# Nanobody designs against putative paraquat-inducible protein A

The target is putative paraquat-inducible protein A from Sphingomonadaceae.

Target sequence, possibly one domain of the protein: MSFPNETLDAAHRHSANHKAELERSEVCGCFFCEKAFAVKDIAEWVDDESGTALCPRCGVDAVIGSASGFPVADAKFIGAMRERWFN

Starting nanobody, numbered sequentially rather than by an antibody scheme: QVQLVESGGGLVQPGGSLRLSCAASGSTFDIDIMGWYRQAPGEQRESVASMKNDGHTNYADSVKGRFTISRDNAKNTVALQMNSLKPEDTAVYYCHAIERIDDRATAYWGQGTQVTVSS

Folding the sequences together gives this model.
């Protein structure tokens, strides 16, 4: 089961400047450490225009929220994102 | 290729301190994140502390207030000051770095240094 590169690239665009989207998300996923968490667990934000989350589990700015429409809690999806972006 | 070399591990009594150091060499691009993971026998490797090149830090809840991460971006070095050590801090500690090229990244790991906290 694989995901097209276009899908993985589109999802990556939701990994920064995304505070409002994360605040609407039921669940967030990190595509470096592959863990899921709630937006309330995010403690650190990069001081940019719209806010970029740092993963509360590993500190990497690799967070995507479910409000993006991508399956951020799906281990296969998150694993594919890791392979594409942290190879 | 980036190579990570750790030092500073050892045996220490509970309540003691150790300072871990790590240097990265061979980097041709930005090292975005440097930090430490640890792994005790039979357990998964877990993030302990990390620091982005902009100074943002992350700490595991179990080490907050006891461990302090510091970083020298010019030398690509990172250190972990570990105070008030407890037996549950016993693990192999791995230096970790993420080198970023545009939007893509590569994660690197050191060979690990043993920290043992025992009376």
């Amino acid at each position: 089961m694989s995901f097209p590169n276009e899908t993985l690239d589109a999802a990556h665009r939701h990994s920064a400047n995304h505070k409002a989207e994360l605040e609407r998300s039921e669940v967030c996923g990190c595509f470096f450490c592959e863990k899921a968490f709630a937006v309330k667990d995010i403690a650190e934000w990069v001081d940019d225009e719209s806010g970029t989350a740092l993963c509360p589990r590993c500190g990497v700015d690799a967070v995507i929220g479910s409000a993006s429409g991508f399956p951020v809690a799906d281990a296969k999806f998150i694993g594919a994102m890791r392979e594409r972006w942290f190879n | 290729q980036v190579q990570l070399v750790e030092s500073g591990g050892g045996l220490v009594q509970p309540g003691g301190s150790l300072r871990l150091s790590c240097a990265a060499s061979g980097s041709t691009f930005d090292i975005d994140i440097m930090g430490w993971y640890r792994q005790a026998p039979g357990e998964q490797r877990e993030s302990v502390a990390s620091m982005k090149n902009d100074g943002h830090t992350n700490y595991a809840d179990s080490v907050k207030g006891r461990f302090t991460i510091s970083r020298d971006n010019a030398k690509n070095t990172v250190a972990l000051q570990m105070n008030s050590l407890k037996p549950e801090d016993t693990a192999v500690y791995y230096c970790h770095a993420i080198e970023r090229i545009d939007d893509r990244a590569t994660a690197y790991w050191g060979q690990g240094t043993q920290v043992t906290v025992s009376s």

Every structure and binding effect below is a computed prediction, not a measurement.

## Design 1: Asp103Gly

Seemingly, the Asp103Gly variant has lower predicted affinity than the starting nanobody. Asp103, in the binder's CDR3 loop, rests against target His12 and Trp85, which glycine only grazes. The lost side-chain packing probably explains the drop, and new contacts elsewhere, with target Phe32, Glu44 and Cys58, do not make up for it. The starting sequence remains the current lead.

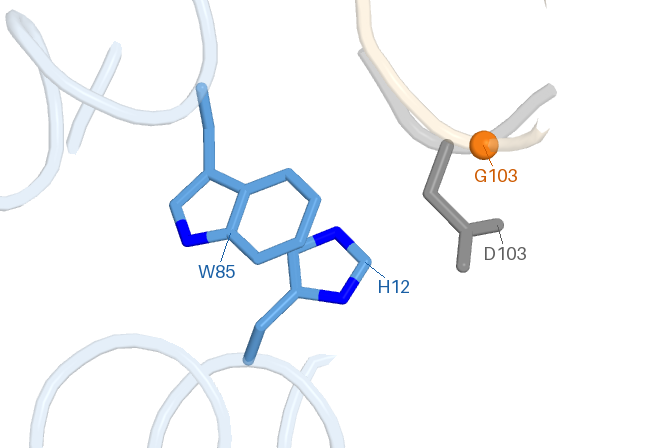
Asp103Gly beside target His12 and Trp85, with the old residue in gray, the new one in orange and target residues in blue. The close-ups each come from a single predicted structure, whose polar contacts are dashed; the text goes by what most predictions agree on, which may be fewer bonds.

## Design 2: Asp103Leu

Basically, Asp103Leu pushes predicted binding sharply downward. Leucine could in principle cover target His12 and Trp85 as aspartate does, but this variant cannot be placed reliably on the target. There are therefore no new contacts to explain the loss, and the mutation is dropped.

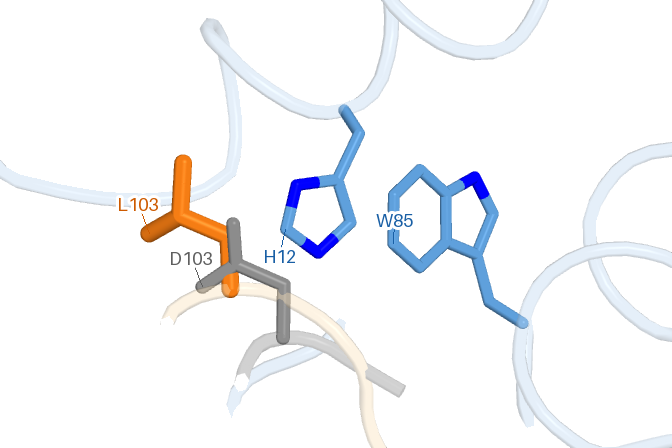
Asp103Leu with target His12 and Trp85.

## Design 3: Arg104Glu and Ala105Ser

The computed binding call for Arg104Glu with Ala105Ser is a large loss. In the current lead, CDR3 Arg104 lies against target Arg84 and Trp85 and hydrogen bonds to the Arg84 backbone, despite their shared positive charge. Binder Ala105 touches target Phe86 and forms backbone hydrogen bonds with Trp85 and Asn87.

Glutamate would remove the repulsion, yet the variant has no dependable bound structure. Neither mutation can be blamed separately, and both are discarded.

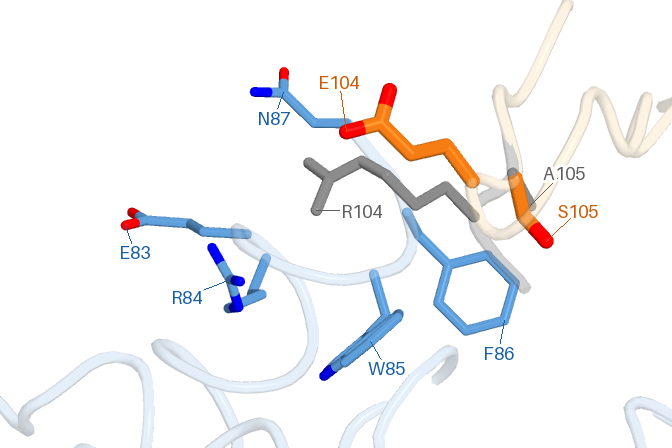
Arg104Glu and Ala105Ser laid onto the earlier design's pose, with target Glu83, Arg84, Trp85, Phe86 and Asn87.

## Design 4: Asn58Phe and Ala107Glu

With Asn58Phe and Ala107Glu, modelled affinity appears higher than that of the current lead. In CDR2, Asn58 touches only target Gly59, whereas the phenylalanine ring spreads along the target loop from Pro56 to Gly59. In CDR3, Glu107 keeps alanine's contact with target Phe32 and adds a salt bridge to Arg82 on a target helix. Elsewhere, binder His56 meets target Glu44, and binder Ser50 loses its hydrogen bond to the target Cys58 backbone.

Broader packing and charge pairing may both help, but their shares cannot be separated here. The double mutant becomes the current lead.

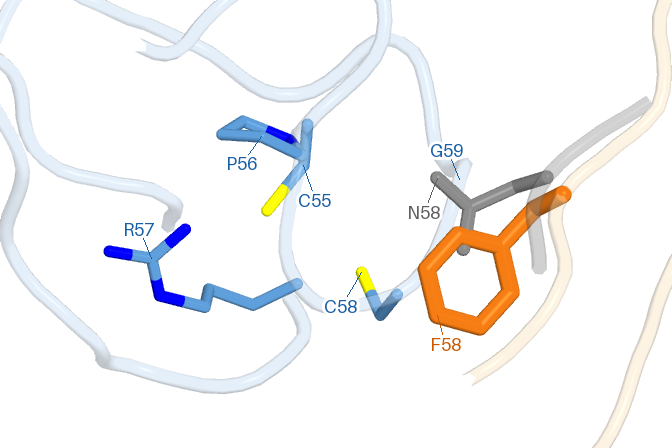
Asn58Phe beside the target loop from Cys55 to Gly59.

## Design 5: Arg100Ser

Arg100Ser moves expected binding downward. CDR3 Arg100 forms a salt bridge with target Asp61, while the short, neutral serine makes no lasting contact with the target. Binder His56 also loses its contact with target Glu44. Giving up the Asp61 interaction is the likely cost, so arginine stays.

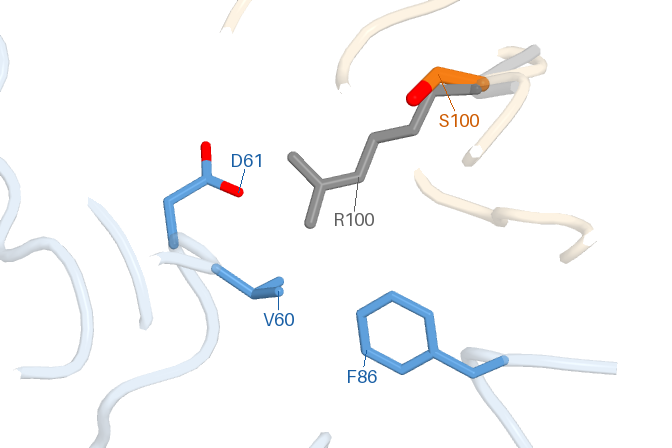
Arg100Ser with target Val60, Asp61 and Phe86.

## Design 6: Asp103Leu

The predicted call for Asp103Leu, now alongside Phe58 and Glu107, is essentially no change. Leucine sits against target His12 and Trp85 just as aspartate does. The contrast with design 2 suggests that an interface better anchored elsewhere can absorb this mutation. The current lead keeps Asp103.

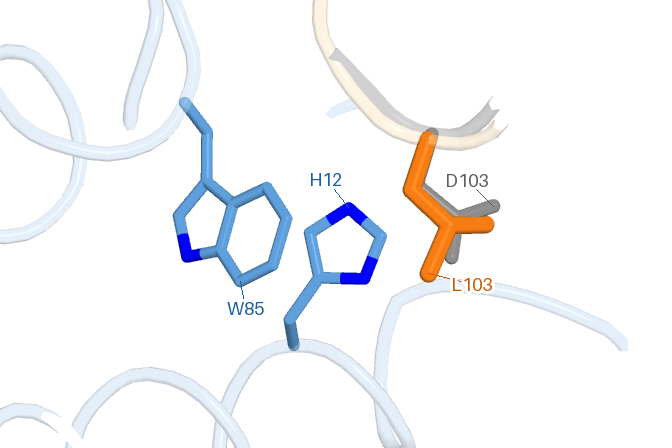
Asp103Leu next to target His12 and Trp85.

## Design 7: Lys52Arg

Seemingly, the Lys52Arg variant's computed affinity exceeds that of the current lead. At this CDR2 position, both side chains lie against target Leu54 and form a salt bridge with Asp61. The only other difference is that binder His56 stops packing against target Glu44, so the contacts alone do not explain the gain. Arginine's flat guanidinium group may pair with the carboxylate in a better geometry. Arg52 is carried forward.

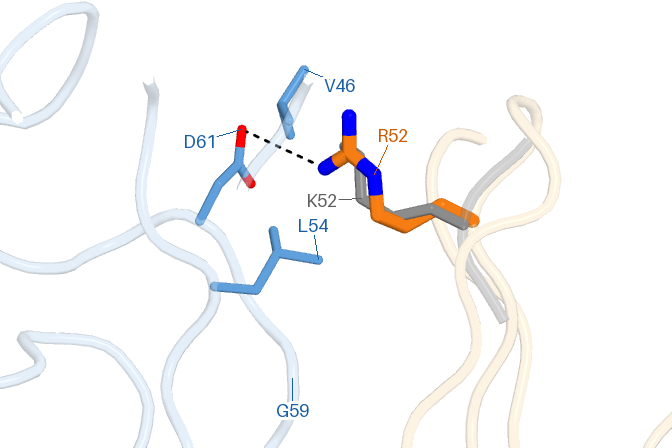
Lys52Arg among target Val46, Leu54, Gly59 and Asp61.

## Design 8: Arg100His

Basically, Arg100His pulls modelled binding down. The salt bridge to target Asp61 disappears, and histidine finds no stable partner on the target. Being shorter than arginine and mostly uncharged at neutral pH, it probably falls short for the same reason as serine. Arg100 is retained.

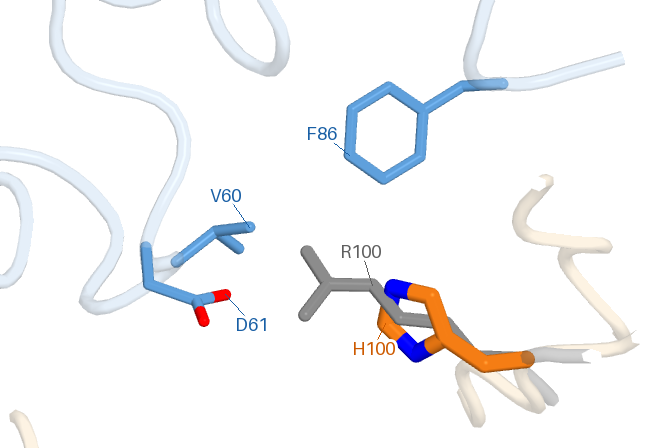
Arg100His with target Val60, Asp61 and Phe86.

## Design 9: Ala105Leu

The binding call for Ala105Leu is a large predicted loss. Leucine preserves both the backbone hydrogen bonds to target Trp85 and Asn87 and the contact with Phe86, so no missing interaction accounts for it. One inference is that a bulky side chain fits poorly where the two backbones run so close together. The mutation is not kept.

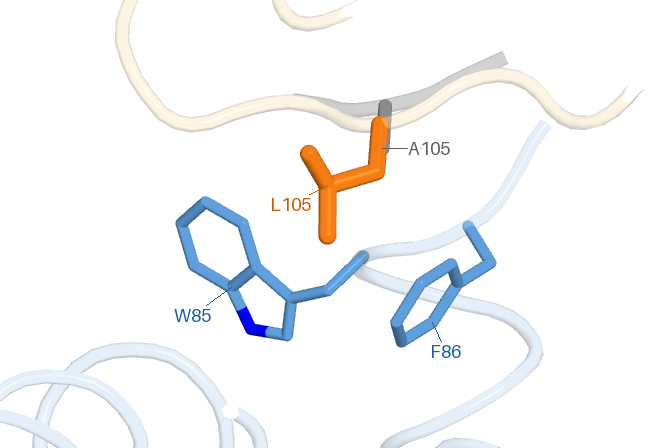
Ala105Leu beside target Trp85 and Phe86.

## Design 10: Arg104Ser and Glu107Asn

The variant carrying Arg104Ser and Glu107Asn appears lower in expected affinity than the current lead. Ser104 escapes the repulsion from target Arg84, but gives up the hydrogen bond to that residue's backbone and most of the contact with target Trp85. Asn107 still touches target Phe32 and gains a backbone hydrogen bond with Asn87, but loses the salt bridge to Arg82. Either mutation could be responsible, and neither is adopted.

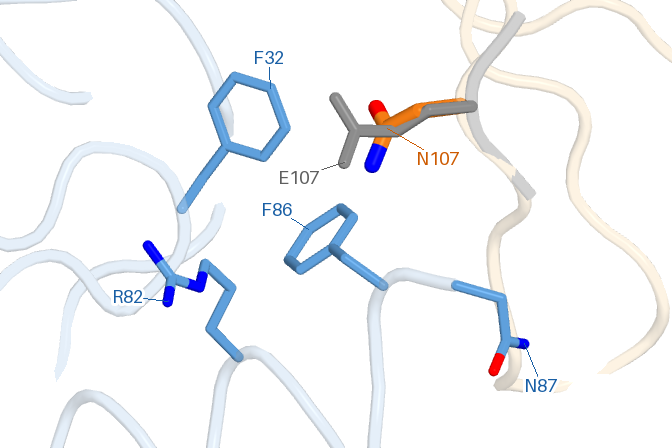
Glu107Asn with target Phe32, Arg82, Phe86 and Asn87.

## Design 11: Arg100Tyr and Asp103Asn

Together, Arg100Tyr and Asp103Asn leave predicted binding about where it is. Tyr100 replaces the salt bridge to target Asp61 with a hydrogen bond and packing against the same residue. Binder Asp32 also ceases to sit near that like charge. Asn103 touches target His12 as aspartate does. The new interactions plausibly offset the lost charge pair, and the current lead is unchanged.

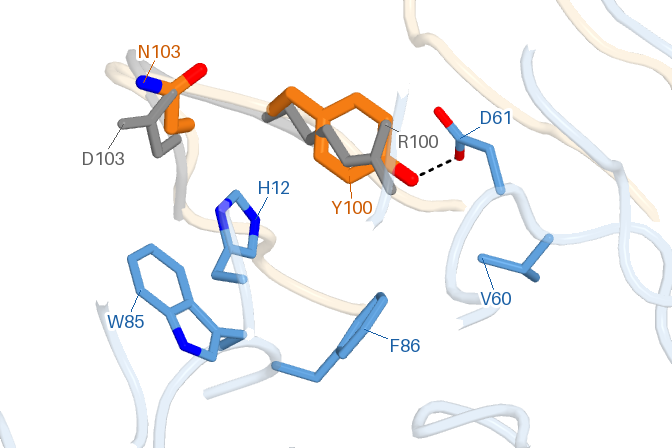
Arg100Tyr and Asp103Asn with target His12, Val60, Asp61, Trp85 and Phe86.

## Design 12: Asp32Ile

The computed call for Asp32Ile is a steep loss of binding. Binder Asp32, in CDR1, lies near target Asp61, an apparently unfavorable pairing of negative charges. Isoleucine removes that pairing and makes no persistent target contact, which leaves the drop unexplained. Aspartate might support the shape of the binder's loops or help position its arginines. It stays in place.

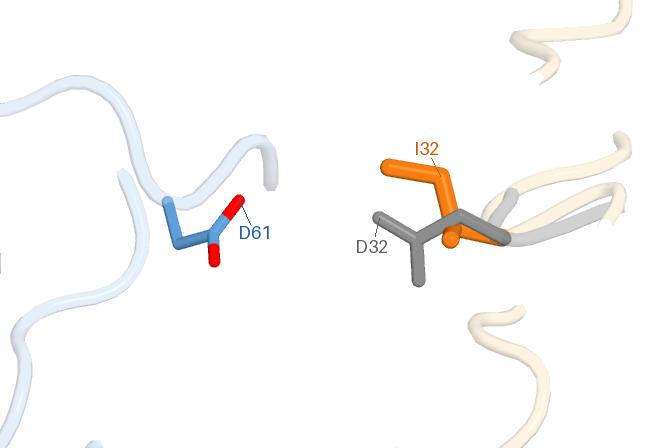
Binder mutation Asp32Ile with target Asp61.

## Design 13: Phe58Leu

Seemingly, the Phe58Leu variant's modelled affinity is far below that of the current lead. Phenylalanine covers target Arg57, Cys58 and Gly59, whereas leucine meets Pro56 and Cys58. Both side chains are hydrophobic, so the ring's broad, flat face is probably what suits this loop. A glycine such as target Gly59 leaves the backbone open to close packing. Phe58 is retained.

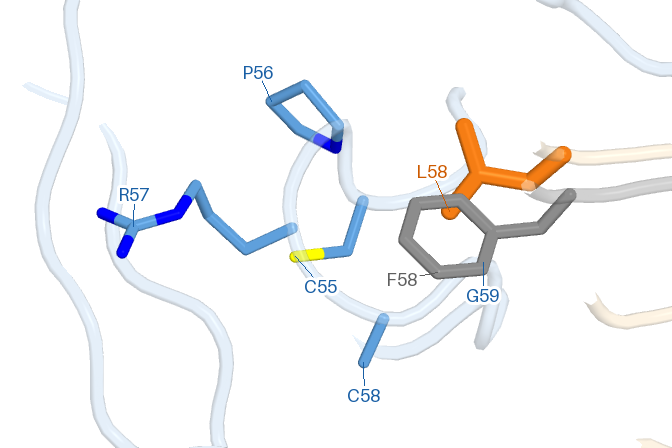
Phe58Leu beside target Cys55, Pro56, Arg57, Cys58 and Gly59.

## Design 14: Arg100Tyr

Basically, Arg100Tyr alone pushes expected binding neither up nor down. As in design 11, tyrosine leans on target Asp61 and hydrogen bonds to it in place of the salt bridge, while binder Asp32 is no longer close to that charge. Read alongside serine and histidine, this suggests that engaging Asp61 matters more than carrying a positive charge. The current lead keeps arginine.

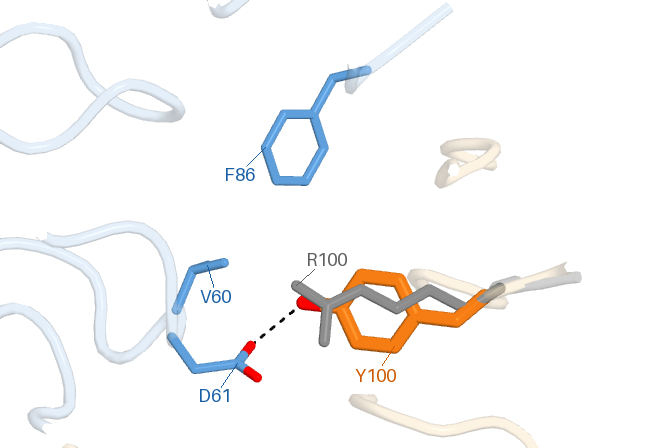
Arg100Tyr with target Val60, Asp61 and Phe86.

## Design 15: Ala105Gly

The binding call for Ala105Gly is a predicted gain. Glycine gives up alanine's contact with target Phe86 but holds the backbone hydrogen bonds to Trp85 and Asn87. No new contact explains the improvement. Removing the side chain may let the backbones pair with less strain, which would also fit the poor result with leucine. Gly105 joins the current lead.

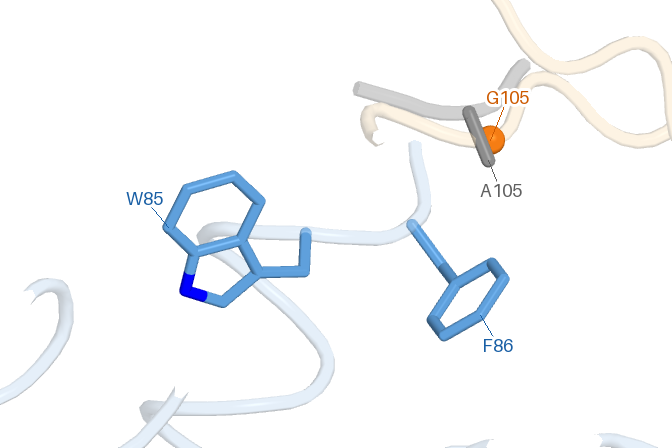
Ala105Gly beside target Trp85 and Phe86.

## Design 16: Thr57Lys and Phe58Leu

With Thr57Lys and Phe58Leu, computed affinity appears lower than that of the current lead. In CDR2, Lys57 only brushes target Glu44, as threonine does, and forms no salt bridge. Leu58 contacts target Pro56, Cys58 and Gly59 but lacks phenylalanine's contact with Arg57. Binder Ser50 regains its hydrogen bond to the target Cys58 backbone.

Design 13 points to the missing ring as the likely cost, although the loss is milder here. Neither mutation is kept.

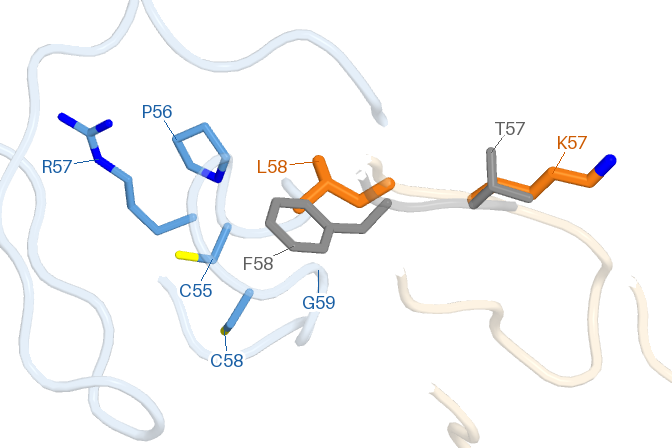
Thr57Lys and Phe58Leu beside the target loop from Cys55 to Gly59.

## Final design

The best design carries Lys52Arg, Asn58Phe, Ala105Gly and Ala107Glu. It is predicted to bind far better than the starting nanobody, and its interface is modelled with confidence.

Final sequence: QVQLVESGGGLVQPGGSLRLSCAASGSTFDIDIMGWYRQAPGEQRESVASMRNDGHTFYADSVKGRFTISRDNAKNTVALQMNSLKPEDTAVYYCHAIERIDDRGTEYWGQGTQVTVSS

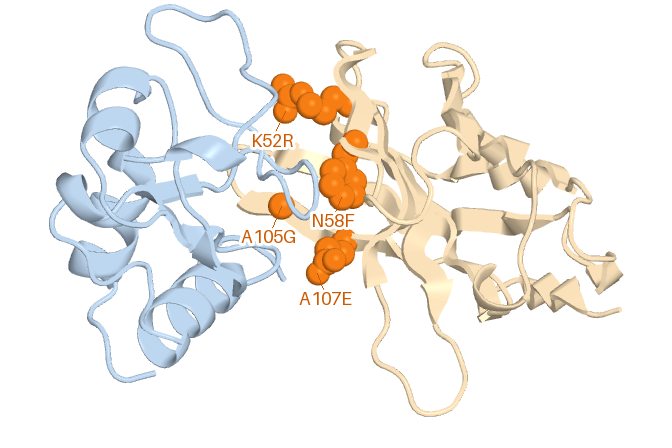
The whole final complex, with the target in pale blue, the binder in pale orange and side chains that differ from the start as orange spheres.

## What this target wants from a binder

Around the target stretch from Leu54 to Asp61, the predictions favor an aromatic ring at binder position 58 and arginine over lysine at 52. Position 100 does best with a side chain that engages target Asp61, either arginine or tyrosine.

Near the target's C-terminal end, they favor glycine at binder position 105, where the backbones pair. They also favor Arg104 against target Trp85 and Glu107 opposite target Arg82, although these two positions are tested only in double mutants. Binder Ile33, His56, His96 and Ile98 supply further packing but are never varied.

The predictions argue against bulk at binder position 105, leucine at 58, serine or histidine at 100, and isoleucine in place of Asp32, despite its apparent charge conflict. Position 103 depends on context: glycine and leucine both hurt the starting nanobody, while later leads tolerate leucine or asparagine without gaining from either.